# Sequence Changes in a Nanobody Modelled Against the ClpS Core Domain of *Emiliania huxleyi*

The target was the adaptor protein ClpS core domain-containing protein from *Emiliania huxleyi*; the sequence used may be one domain of it. ClpS proteins are best known as adaptors that deliver substrates to the Clp protease.

Target sequence: KFKLLLFNDTMNKREYVARILQQSVPGLTAADAYLIMQKAHKSGMAVVGVFELAEAYCDLLKAGGLIASVTEDE

The binder was a nanobody, a single antibody domain that reaches its target mainly through three loops, CDR1, CDR2 and CDR3. Residues are numbered sequentially along each chain as shown, not by an antibody scheme.

Starting binder: QVQLQESGGGLVQAGGSLRLSCAASGYTISNYAIGWYRQAPGKEREFVAAINSIGITGYADSVKGRFTISRDNAKNTVYLQMNSLKPEDTAVYYCAASYTVNPDQAYWGQGTQVTVSS

Folding the sequences together gives this model.
């Protein structure tokens, strides 16, 4: 499993970022997506979650115009 | 019971095309991101392509411009159109989707073999 990371995004509206998160990454409520987006904005980076399919979600987030990456989970 | 059933694999010459299908049961593909992965002998499984619930698609760099993922919601089926096939595309291809309750885990299909001869 890999950790999915979201980075700060100055190009997209916050509502758009949250929507793309919710549409691409399973198990996120609208509130979860918004909090993740806010964390990335405030801190520069947020952990979206840990997933077996994290690379697929990462590529979907990037295809939606977001800045994302995966890293090994510990 | 969730099942993902791949089909459409086979032997094809380099430069040829194949279309893979992933038929889902017990899982509504239009609500989730679905992806294709592949594994060549002796190698780790690698990401190929994915499509999310609103139709955004993502691809590994090695297949961009040659492979196209698509979805038919009425048939609850995801496709991978593979064009300009190369010997390095030889692998078992799997479709995969997250669990609905524990989305950190995935359902995997049984896989379909694609063999590209030079």
């Amino acid at each position: 499993k890999f950790k999915l990371l979201l980075f700060n995004d100055t190009m997209n509206k916050r509502e758009y970022v949250a929507r793309i998160l919710q549409q691409s990454v399973p198990g996120l409520t609208a509130a979860d997506a918004y909090l993740i987006m806010q964390k990335a904005h405030k801190s520069g980076m947020a952990v979206v979650g840990v997933f077996e399919l994290a690379e697929a979600y990462c590529d979907l987030l990037k295809a939606g115009g977001l800045i994302a990456s995966v890293t090994e989970d510990e | 019971q969730v099942q993902l059933q791949e089909s459409g694999g086979g032997l094809v010459q380099a430069g040829g095309s194949l279309r893979l299908s992933c038929a889902a049961s017990g899982y509504t593909i239009s609500n989730y991101a679905i992806g294709w992965y592949r594994q060549a002998p002796g190698k780790e499984r690698e990401f190929v392509a994915a499509i999310n619930s609103i139709g955004i698609t993502g691809y590994a760099d090695s297949v961009k411009g040659r492979f196209t993922i698509s979805r038919d919601n009425a048939k609850n089926t995801v496709y991978l159109q593979m064009n300009s096939l190369k010997p390095e595309d030889t692998a078992v291809y799997y479709c995969a989707a997250s669990y609905t309750v524990n989305p950190d885990q995935a359902y995997w299909g049984q896989g379909t073999q694609v063999t590209v001869s030079s």

Both the structures and the binding effects described here were computed, and none was measured.

In the starting model, the binder sat against a largely nonpolar surface with charged residues at its margins. A33 in CDR1 lay on the target's Y57. In CDR2, A50 packed against A56 and L60, N52 hydrogen-bonded to S24, the S53 side chain hydrogen-bonded to Q23, I54 also met Q23, and I56 covered A63 and G64. In CDR3, A96 met L53, S98 and P103 met P26, D104 formed a salt bridge with K1, and the backbones of D104 and A106 hydrogen-bonded to E52. The framework residues Y37, F47 and W108 completed the contact around L53, E55, A56, D59 and E52.

In each round, one or more replacements were made in the template, the best-ranked design so far.

## Round 1: A33Y + T57W + G58K + Y59K

All four replacements fell in CDR1 and CDR2. A33 packed on the target's Y57. T57 lightly approached L60 and A63, G58 lay near D59, L60 and A63, and binder Y59 grazed the target's D59.

The combination was predicted to be severely damaging, and the starting design remained the template. The model gave no reliable placement for the variant, so its new contacts cannot be described. One plausible cause is bulk, since tyrosine and tryptophan are much larger than the alanine and threonine they replaced. The four effects cannot be separated.

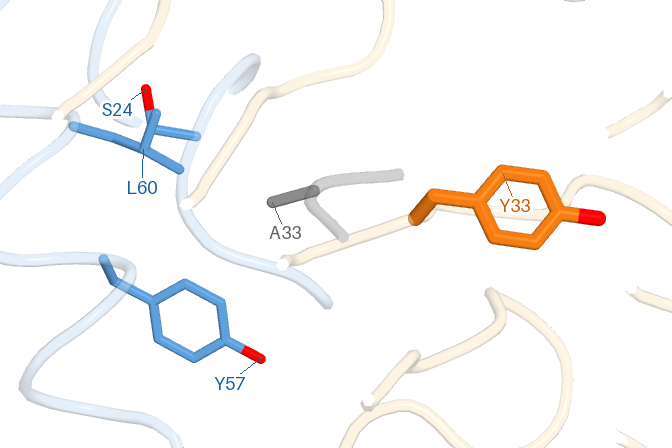
Close-up of A33Y laid onto the earlier design's pose, with the old side chain in gray, the new one in orange and target residues S24, Y57 and L60 in blue. Throughout, dashed lines are the polar contacts of just the one model drawn; some don't hold up in repeat predictions, and the text doesn't count them.

## Round 2: A50W + S98Y + P103S + D104K

A50, in CDR2, packed on the target's A56 and L60. The other three sites were in CDR3: S98 and P103 both lay on P26, while D104 paired with K1 through a salt bridge and shared a backbone hydrogen bond with E52.

Predicted affinity fell sharply, and the template was unchanged. Again the modelled interface was too uncertain to read. D104K would have set a positive charge near the positively charged K1, which probably disfavoured binding, but the other three replacements may have contributed.

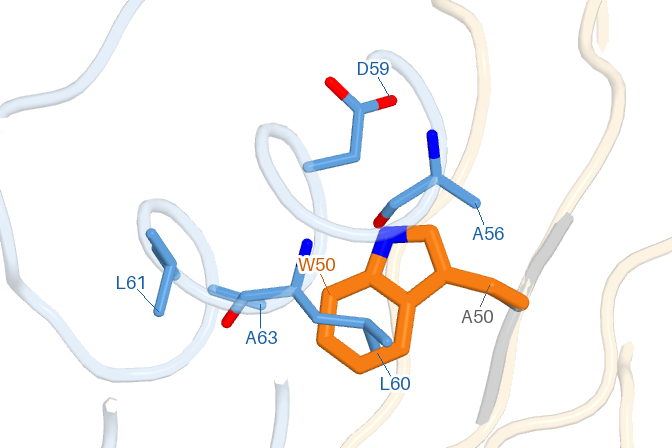
Close-up of A50W laid onto the earlier design's pose, with target residues A56, D59, L60, L61 and A63.

## Round 3: Y59N + Q105W

Y59, at the end of CDR2, made only slight contact with the target's D59. Q105, in CDR3, was similarly close to K1 and E52 without packing firmly on either.

This pair ranked far lower in the predictions, so the starting design was kept. No dependable arrangement of the complex emerged. Tryptophan is far bulkier than glutamine and may have been hard to fit at position 105, although Y59N could equally have been responsible.

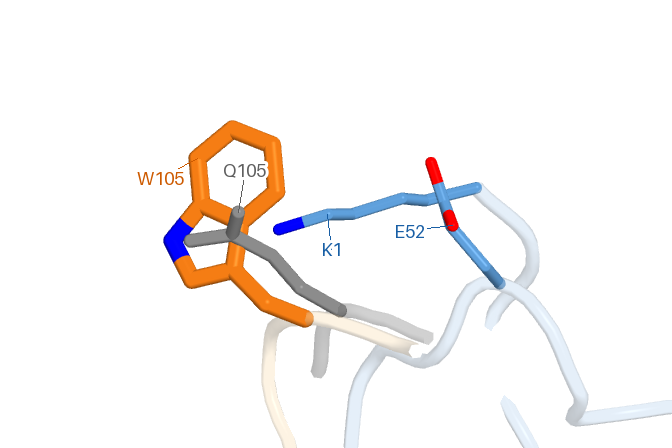
Close-up of Q105W, with target residues K1 and E52.

## Round 4: N52G + D104L

N52, in CDR2, hydrogen-bonded to the target's S24 and packed on S24 and L60. D104 still held its salt bridge to K1 and its backbone link to E52.

The two replacements together were expected to hurt binding badly, and the template stayed as it was. The variant could not be placed with confidence. Glycine has no side chain with which to replace asparagine's hydrogen bond, which offers a likely reason for at least part of the loss. The share due to D104L is unknown.

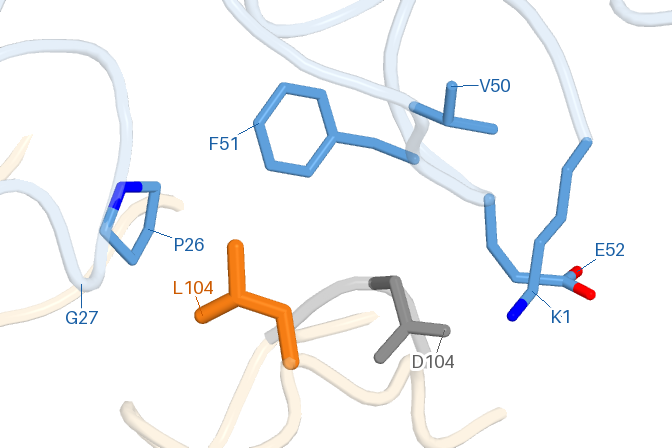
Close-up of D104L, with target residues K1, P26, G27, V50, F51 and E52.

## Round 5: A33P + D104G

A33 was touching Y57 alone. D104 had its salt bridge with K1 and its backbone hydrogen bond with E52, and glycine could keep only the second of these.

The pair was predicted to be advantageous, and both replacements entered the template. P33 packed on S24, P26 and Y57. G104 gave up K1 but held the backbone bond to E52. Nearby, N52 also reached Q23 and P103 reached G27, while W108 lost its contacts with E52. Proline's larger nonpolar surface probably suited P26 and Y57 better than alanine's did. The pairing leaves open how much each replacement contributed, but the salt bridge was evidently not indispensable in the model.

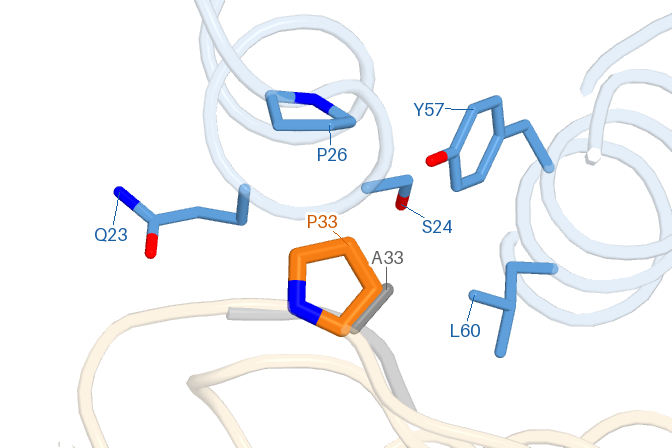
Close-up of A33P, with target residues Q23, S24, P26, Y57 and L60.

## Round 6: Y59E + P103R + G104S + A106I

Y59 lay at the edge of the interface near the target's D59. P103 packed on P26 and G27, G104 shared its backbone hydrogen bond with E52, and A106 combined a backbone hydrogen bond to E52 with packing on E52 and L53.

Together the four were predicted to reduce affinity greatly, and the round 5 design remained the template. E59 made a backbone hydrogen bond to the target's D59, but R103 and S104 had no lasting contact with the target. I106 still packed on E52 and L53 without its backbone bond, and A96 came away from L53. Replacing nonpolar proline with charged arginine probably weakened the fit against P26, though no single replacement can be blamed.

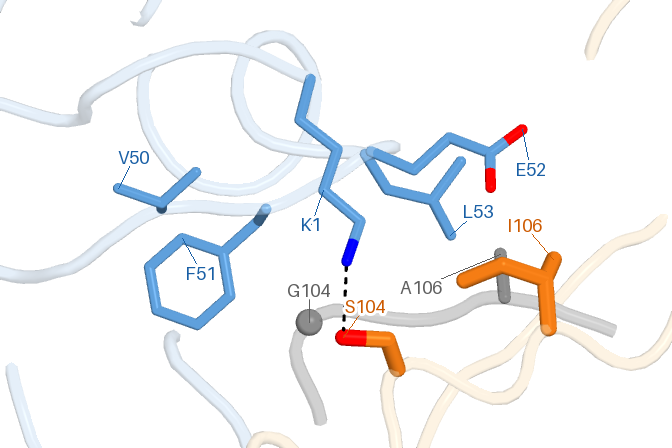
Close-up of A106I and G104S, with target residues K1, V50, F51, E52 and L53.

## Round 7: G58A + S98P

G58, in CDR2, passed close to the target's D59, L60 and A63 without settling on them. S98, in CDR3, packed on P26.

The combination was expected to enhance affinity, and both replacements were carried forward. A58 now packed on D59 and L60, P98 kept the contact with P26, and W108 regained a hydrogen bond to E52. There were losses too: Y37 no longer touched A56, and I56 left G64. The methyl group of alanine plausibly gave L60 a little more nonpolar surface to meet. S98P may also have helped, and this round does not separate the two.

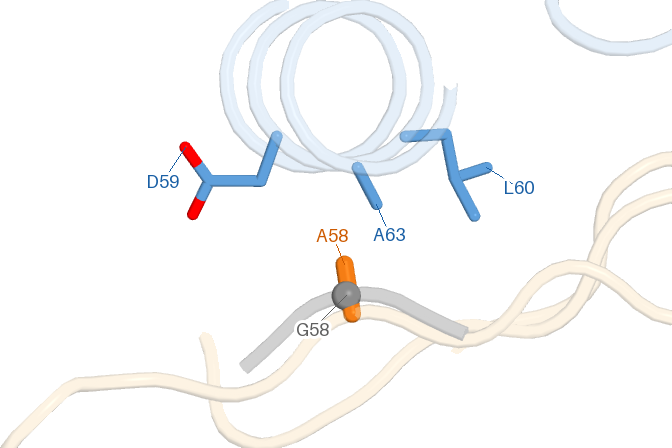
Close-up of G58A, with target residues D59, L60 and A63.

## Round 8: N31G + Q105K

N31, in CDR1, had no lasting contact with the target. Q105 remained on the fringe of K1 and E52.

Predicted affinity was essentially unchanged, so the template was retained. G31 stayed clear of the target and K105 kept the same slight contacts. S53 gained a backbone-to-backbone hydrogen bond with Q23, without a visible benefit in rank. The near-neutral result fits two sites that contribute little to the interface.

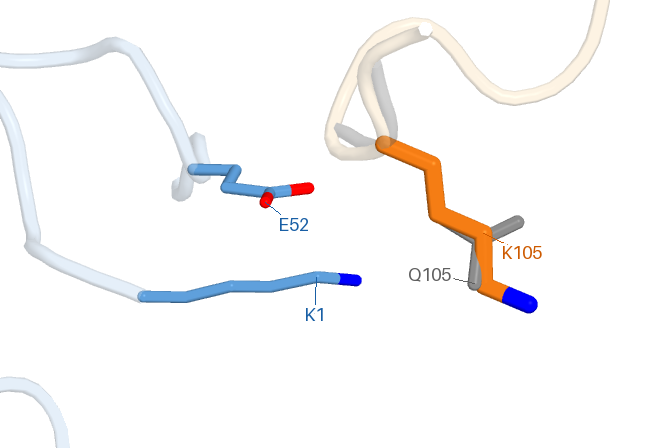
Close-up of Q105K, with target residues K1 and E52.

## Round 9: I29F + N31G + I54V + N102D

Three of these positions, I29 and N31 in CDR1 and N102 in CDR3, made no lasting contact with the target. The fourth, I54 in CDR2, packed on Q23.

The set ranked higher in the predictions, and all four replacements joined the template. V54 kept its place on Q23, while the other three new residues still did not touch the target. S53 exchanged a hydrogen bond to the Q23 side chain for a backbone-to-backbone one. These contacts do not explain the gain. N31G had made no clear difference in round 8, so the benefit may lie with the other replacements or with the combination.

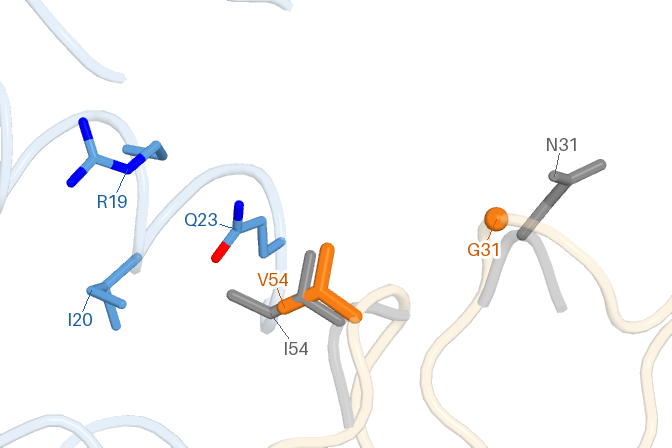
Close-up of I54V and N31G, with target residues R19, I20 and Q23.

## Round 10: P33G + N52L

P33 packed on S24, P26 and Y57. N52 touched Q23, S24 and L60 and hydrogen-bonded to S24.

This double replacement was predicted to be highly damaging, and the round 9 design stayed in place. The modelled pose was not trustworthy enough to show what replaced the old contacts. Leucine cannot make asparagine's side-chain hydrogen bond, a likely cost that would also apply to N52G in round 4. The removal of proline's side chain may have mattered as much.

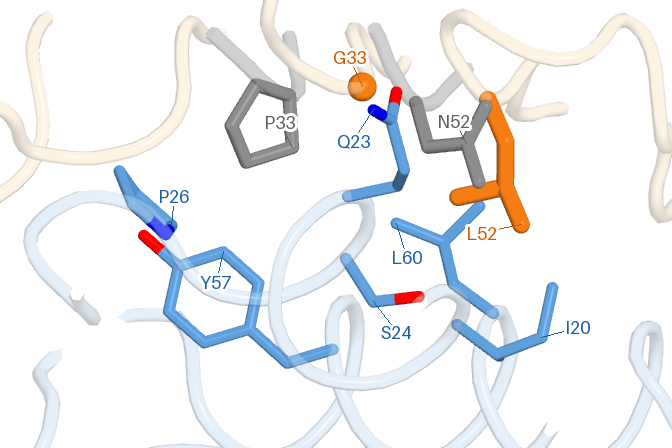
Close-up of N52L and P33G, with target residues I20, Q23, S24, P26, Y57 and L60.

## Round 11: G104S + Q105S

G104 met the target through its backbone hydrogen bond with E52. Its neighbour Q105 came only slightly into contact with K1 and E52.

The replacements were predicted to be tolerated, with no meaningful change in rank, and the template was not updated. S104 kept the backbone bond and added packing and a hydrogen bond to K1, and S105 also hydrogen-bonded to K1. These additions brought no predicted gain, perhaps because a charged lysine is already well served by water.

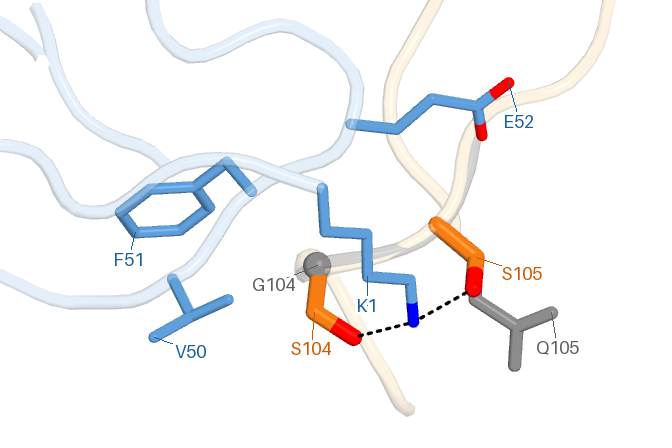
Close-up of G104S and Q105S, with target residues K1, V50, F51 and E52.

## Round 12: P33Q + A50F

P33 covered S24, P26 and Y57, and A50 packed on L60.

The predicted affinity fell, though less drastically than in many earlier rounds, and the template was kept. The contacts themselves multiplied. The Q33 side chain hydrogen-bonded to the backbone of Q23 and packed on S24, V25, P26, Y57 and L60, while F50 reached L53, A56 and L60. More contact therefore did not mean a better rank. Burying polar glutamine against a mostly nonpolar patch may have carried a cost, but the effect of A50F was not isolated.

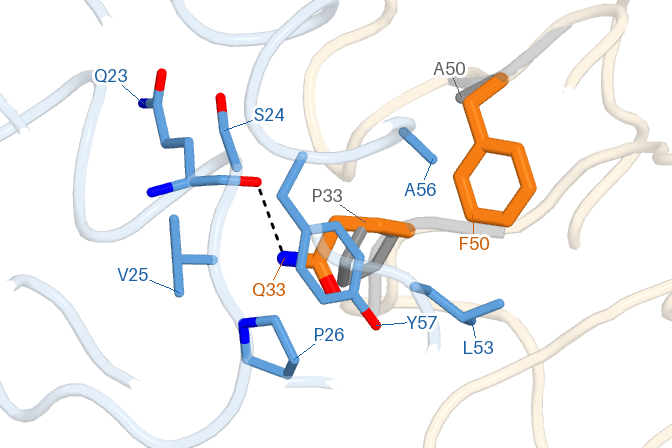
Close-up of P33Q and A50F, with target residues Q23, S24, V25, P26, L53, A56 and Y57.

## Round 13: A97S + P98I

A97, in CDR3, skirted L53, and its neighbour P98 packed on P26.

Despite their modest appearance, these replacements were expected to hurt binding severely, and neither was adopted. S97 remained beside L53 and I98 still packed on P26. A106 gained packing on E52, while F47 lost E55. The contacts do not account for so large a drop, and the two replacements cannot be told apart.

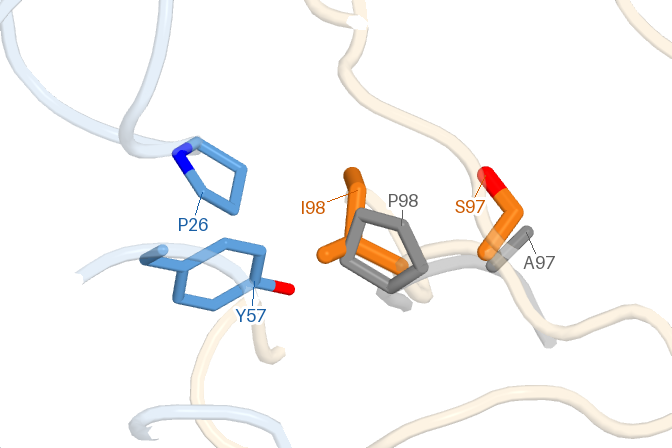
Close-up of P98I and A97S, with target residues P26 and Y57.

## Round 14: P33M + N52P + A97P + Q105R

P33 packed on S24, P26 and Y57, and N52 both packed on and hydrogen-bonded to S24. A97 and Q105 had only marginal contacts, the first with L53 and the second with K1 and E52.

The group ranked far lower by prediction, leaving the template untouched. No credible bound arrangement was obtained. N52P removed the side chain that hydrogen-bonded to S24, a probable contributor in line with the other replacements tried there. Any of the remaining three could have added to the damage.

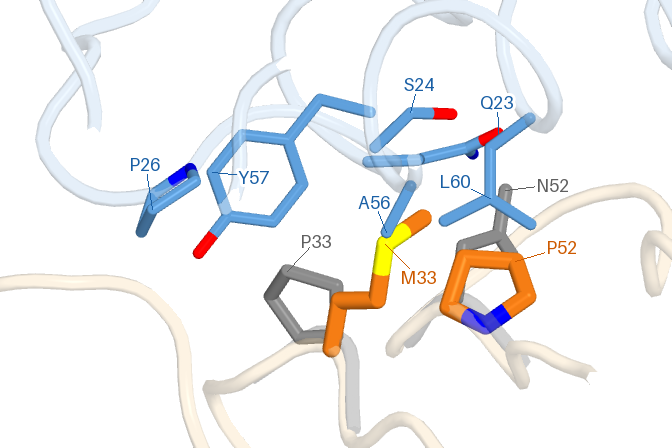
Close-up of P33M and N52P laid onto the earlier design's pose, with target residues Q23, S24, P26, A56, Y57 and L60.

## Round 15: I51M + A58G + P98D + G104Y

I51, in CDR2, came near L60, and A58 packed on D59 and L60. P98 lay on P26, and G104 held its backbone bond to E52.

Binding was predicted to suffer heavily, and the template stood. M51 changed little, while G58 slipped back to slight contact with D59, L60 and A63. D98 no longer packed firmly on P26, and P103 lost that residue as well. Y104 packed on K1 and V50 but gave up the backbone bond to E52. A charged aspartate is a poor match for nonpolar P26, which may explain part of the loss.

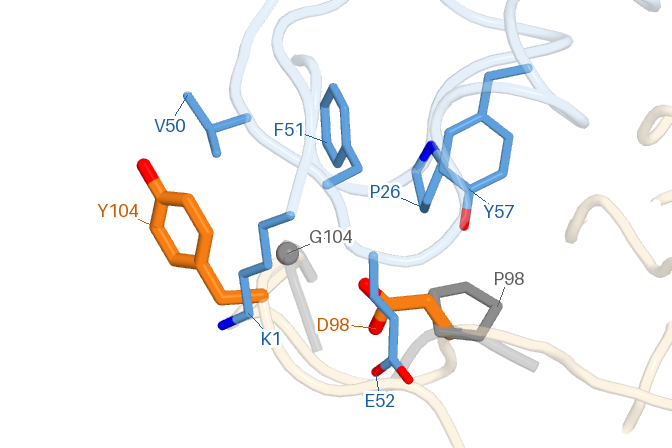
Close-up of G104Y and P98D, with target residues K1, P26, V50, F51, E52 and Y57.

## Round 16: Y32F + P33G

Y32, in CDR1, was only marginally in contact with P26. P33 beside it packed on S24, P26 and Y57.

The pair was predicted to be strongly damaging, and the template did not change. F32 moved into fuller contact with Q23, S24, V25 and P26, but G33 had no stable contact at all. Without a side chain, glycine could not supply proline's nonpolar surface, and the new contacts of F32 evidently did not compensate in the model.

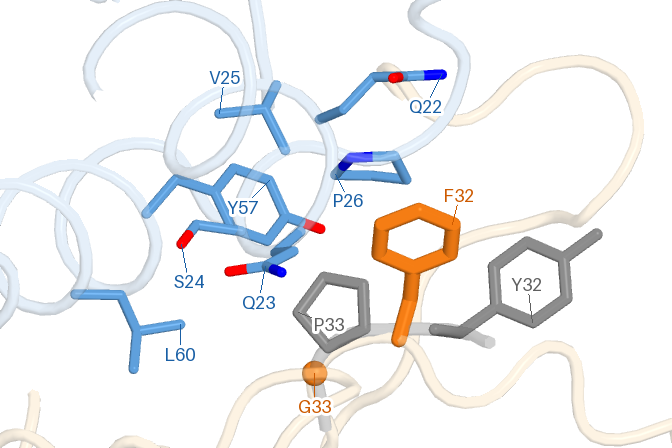
Close-up of Y32F and P33G, with target residues Q22, Q23, S24, V25, P26, Y57 and L60.

## Round 17: F29I + P33A + I34T + Q105L

F29 and I34, both in CDR1, did not touch the target. P33 made the three-residue contact with S24, P26 and Y57, and Q105 sat loosely by K1 and E52.

Together these replacements were expected to reduce affinity substantially, and none was retained. A33 met only Y57, as in the starting design, while L105 packed on K1. The smaller nonpolar surface of alanine probably accounts for some of the loss, but F29I and I34T may also have acted without touching the target.

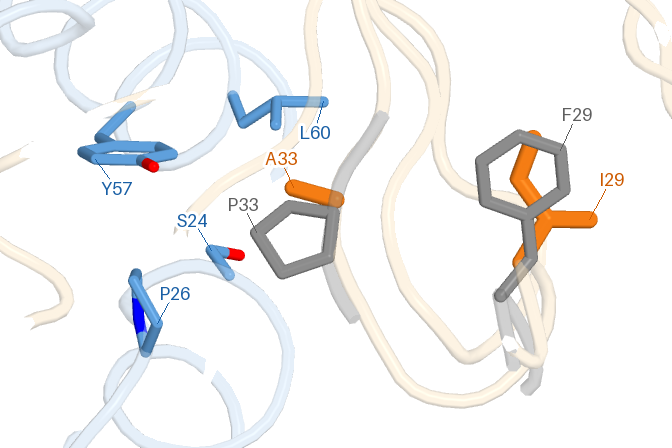
Close-up of P33A and F29I, with target residues S24, P26, Y57 and L60.

## Round 18: G104S + Q105L

G104 again offered its backbone to E52, and Q105 had little more than passing contact with K1 and E52.

The predictions showed no appreciable change, and the template was retained. S104 kept the backbone bond and gained a hydrogen bond and packing on K1, while L105 also packed on K1. As in round 11, extra contact with K1 appeared to be worth little. Because Q105L was tolerated here, it is less likely to have caused the heavy loss in round 17.

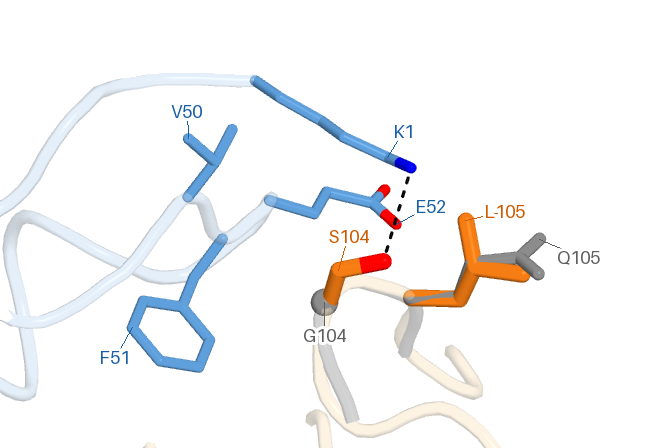
Close-up of G104S and Q105L, with target residues K1, V50, F51 and E52.

## Round 19: I34V + P98S + G104S + Q105K

I34 was out of reach of the target. P98 packed on P26, G104 bonded to E52 through its backbone, and Q105 stayed at the margin near K1 and E52.

The four replacements left the predicted rank about where it was, so the template stood. S98 still packed on P26, and S104 again added K1 to its contacts. K105 and V34 changed nothing notable, and P33 lost S24. Serine's small side chain apparently still suited the space beside P26, so proline at 98 may not have been essential to the gain in round 7.

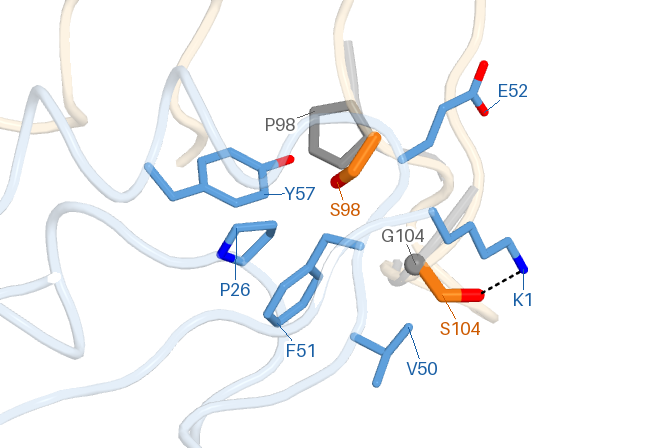
Close-up of G104S and P98S, with target residues K1, P26, V50, F51, E52 and Y57.

## The final design

The best-ranked design was the template set in round 9. It differed from the start by I29F, N31G, A33P, I54V, G58A, S98P, N102D and D104G. Its predicted affinity was far higher than that of the starting design, and its modelled interface was confident.

Final binder: QVQLQESGGGLVQAGGSLRLSCAASGYTFSGYPIGWYRQAPGKEREFVAAINSVGITAYADSVKGRFTISRDNAKNTVYLQMNSLKPEDTAVYYCAAPYTVDPGQAYWGQGTQVTVSS

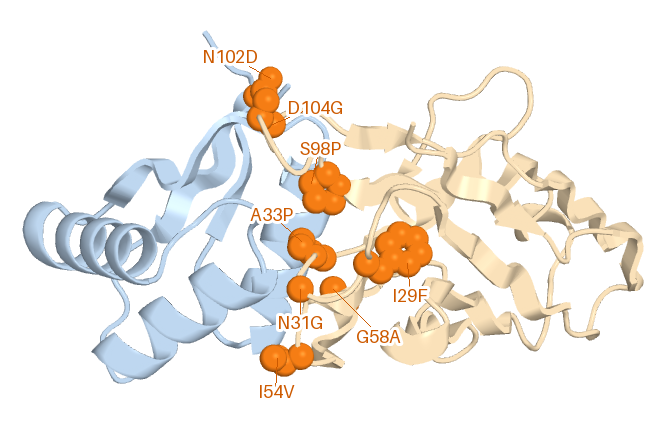
The whole final complex, with the target in pale blue, the binder in pale orange and the side chains that differ from the start shown as orange spheres.

## What this target wants from a binder

The predictions favor a compact, nonpolar residue at position 33, against the target's S24, P26 and Y57. Proline was the best choice tried: glycine, alanine, glutamine, methionine and tyrosine all appeared in lower-ranked combinations, although never alone. Position 50 seems to want a small residue beside A56 and L60, since phenylalanine and tryptophan both came with losses. At 58, alanine looks preferable to glycine or lysine, with the same caution about combined replacements.

Position 52 should probably remain asparagine, which hydrogen-bonds to S24; glycine, leucine and proline all accompanied large predicted losses. Position 53 supports the same region through hydrogen bonds to Q23, and valine at 54 retains packing on that residue.

In CDR3, positions 98 and 103 meet P26. Proline and serine both seem acceptable at 98, whereas aspartate, isoleucine and tyrosine appeared in damaging sets. Proline is the safer choice at 103. Position 104 favors glycine or serine, which can preserve the backbone bond to E52; lysine, leucine and tyrosine are best avoided. Alanine at 106, with Y37, A96 and W108, completes the contact around E52 and L53.

Extra contacts with K1 are a poor goal in themselves. Position 105 tolerated lysine, serine and leucine without predicted benefit, and losing the original salt bridge did not prevent a gain. Above all, the predictions favor small, well-matched side chains over bulk or additional contacts. The gain from the round 9 replacements remains unexplained by contacts, and most of these lessons would need single replacements to confirm them.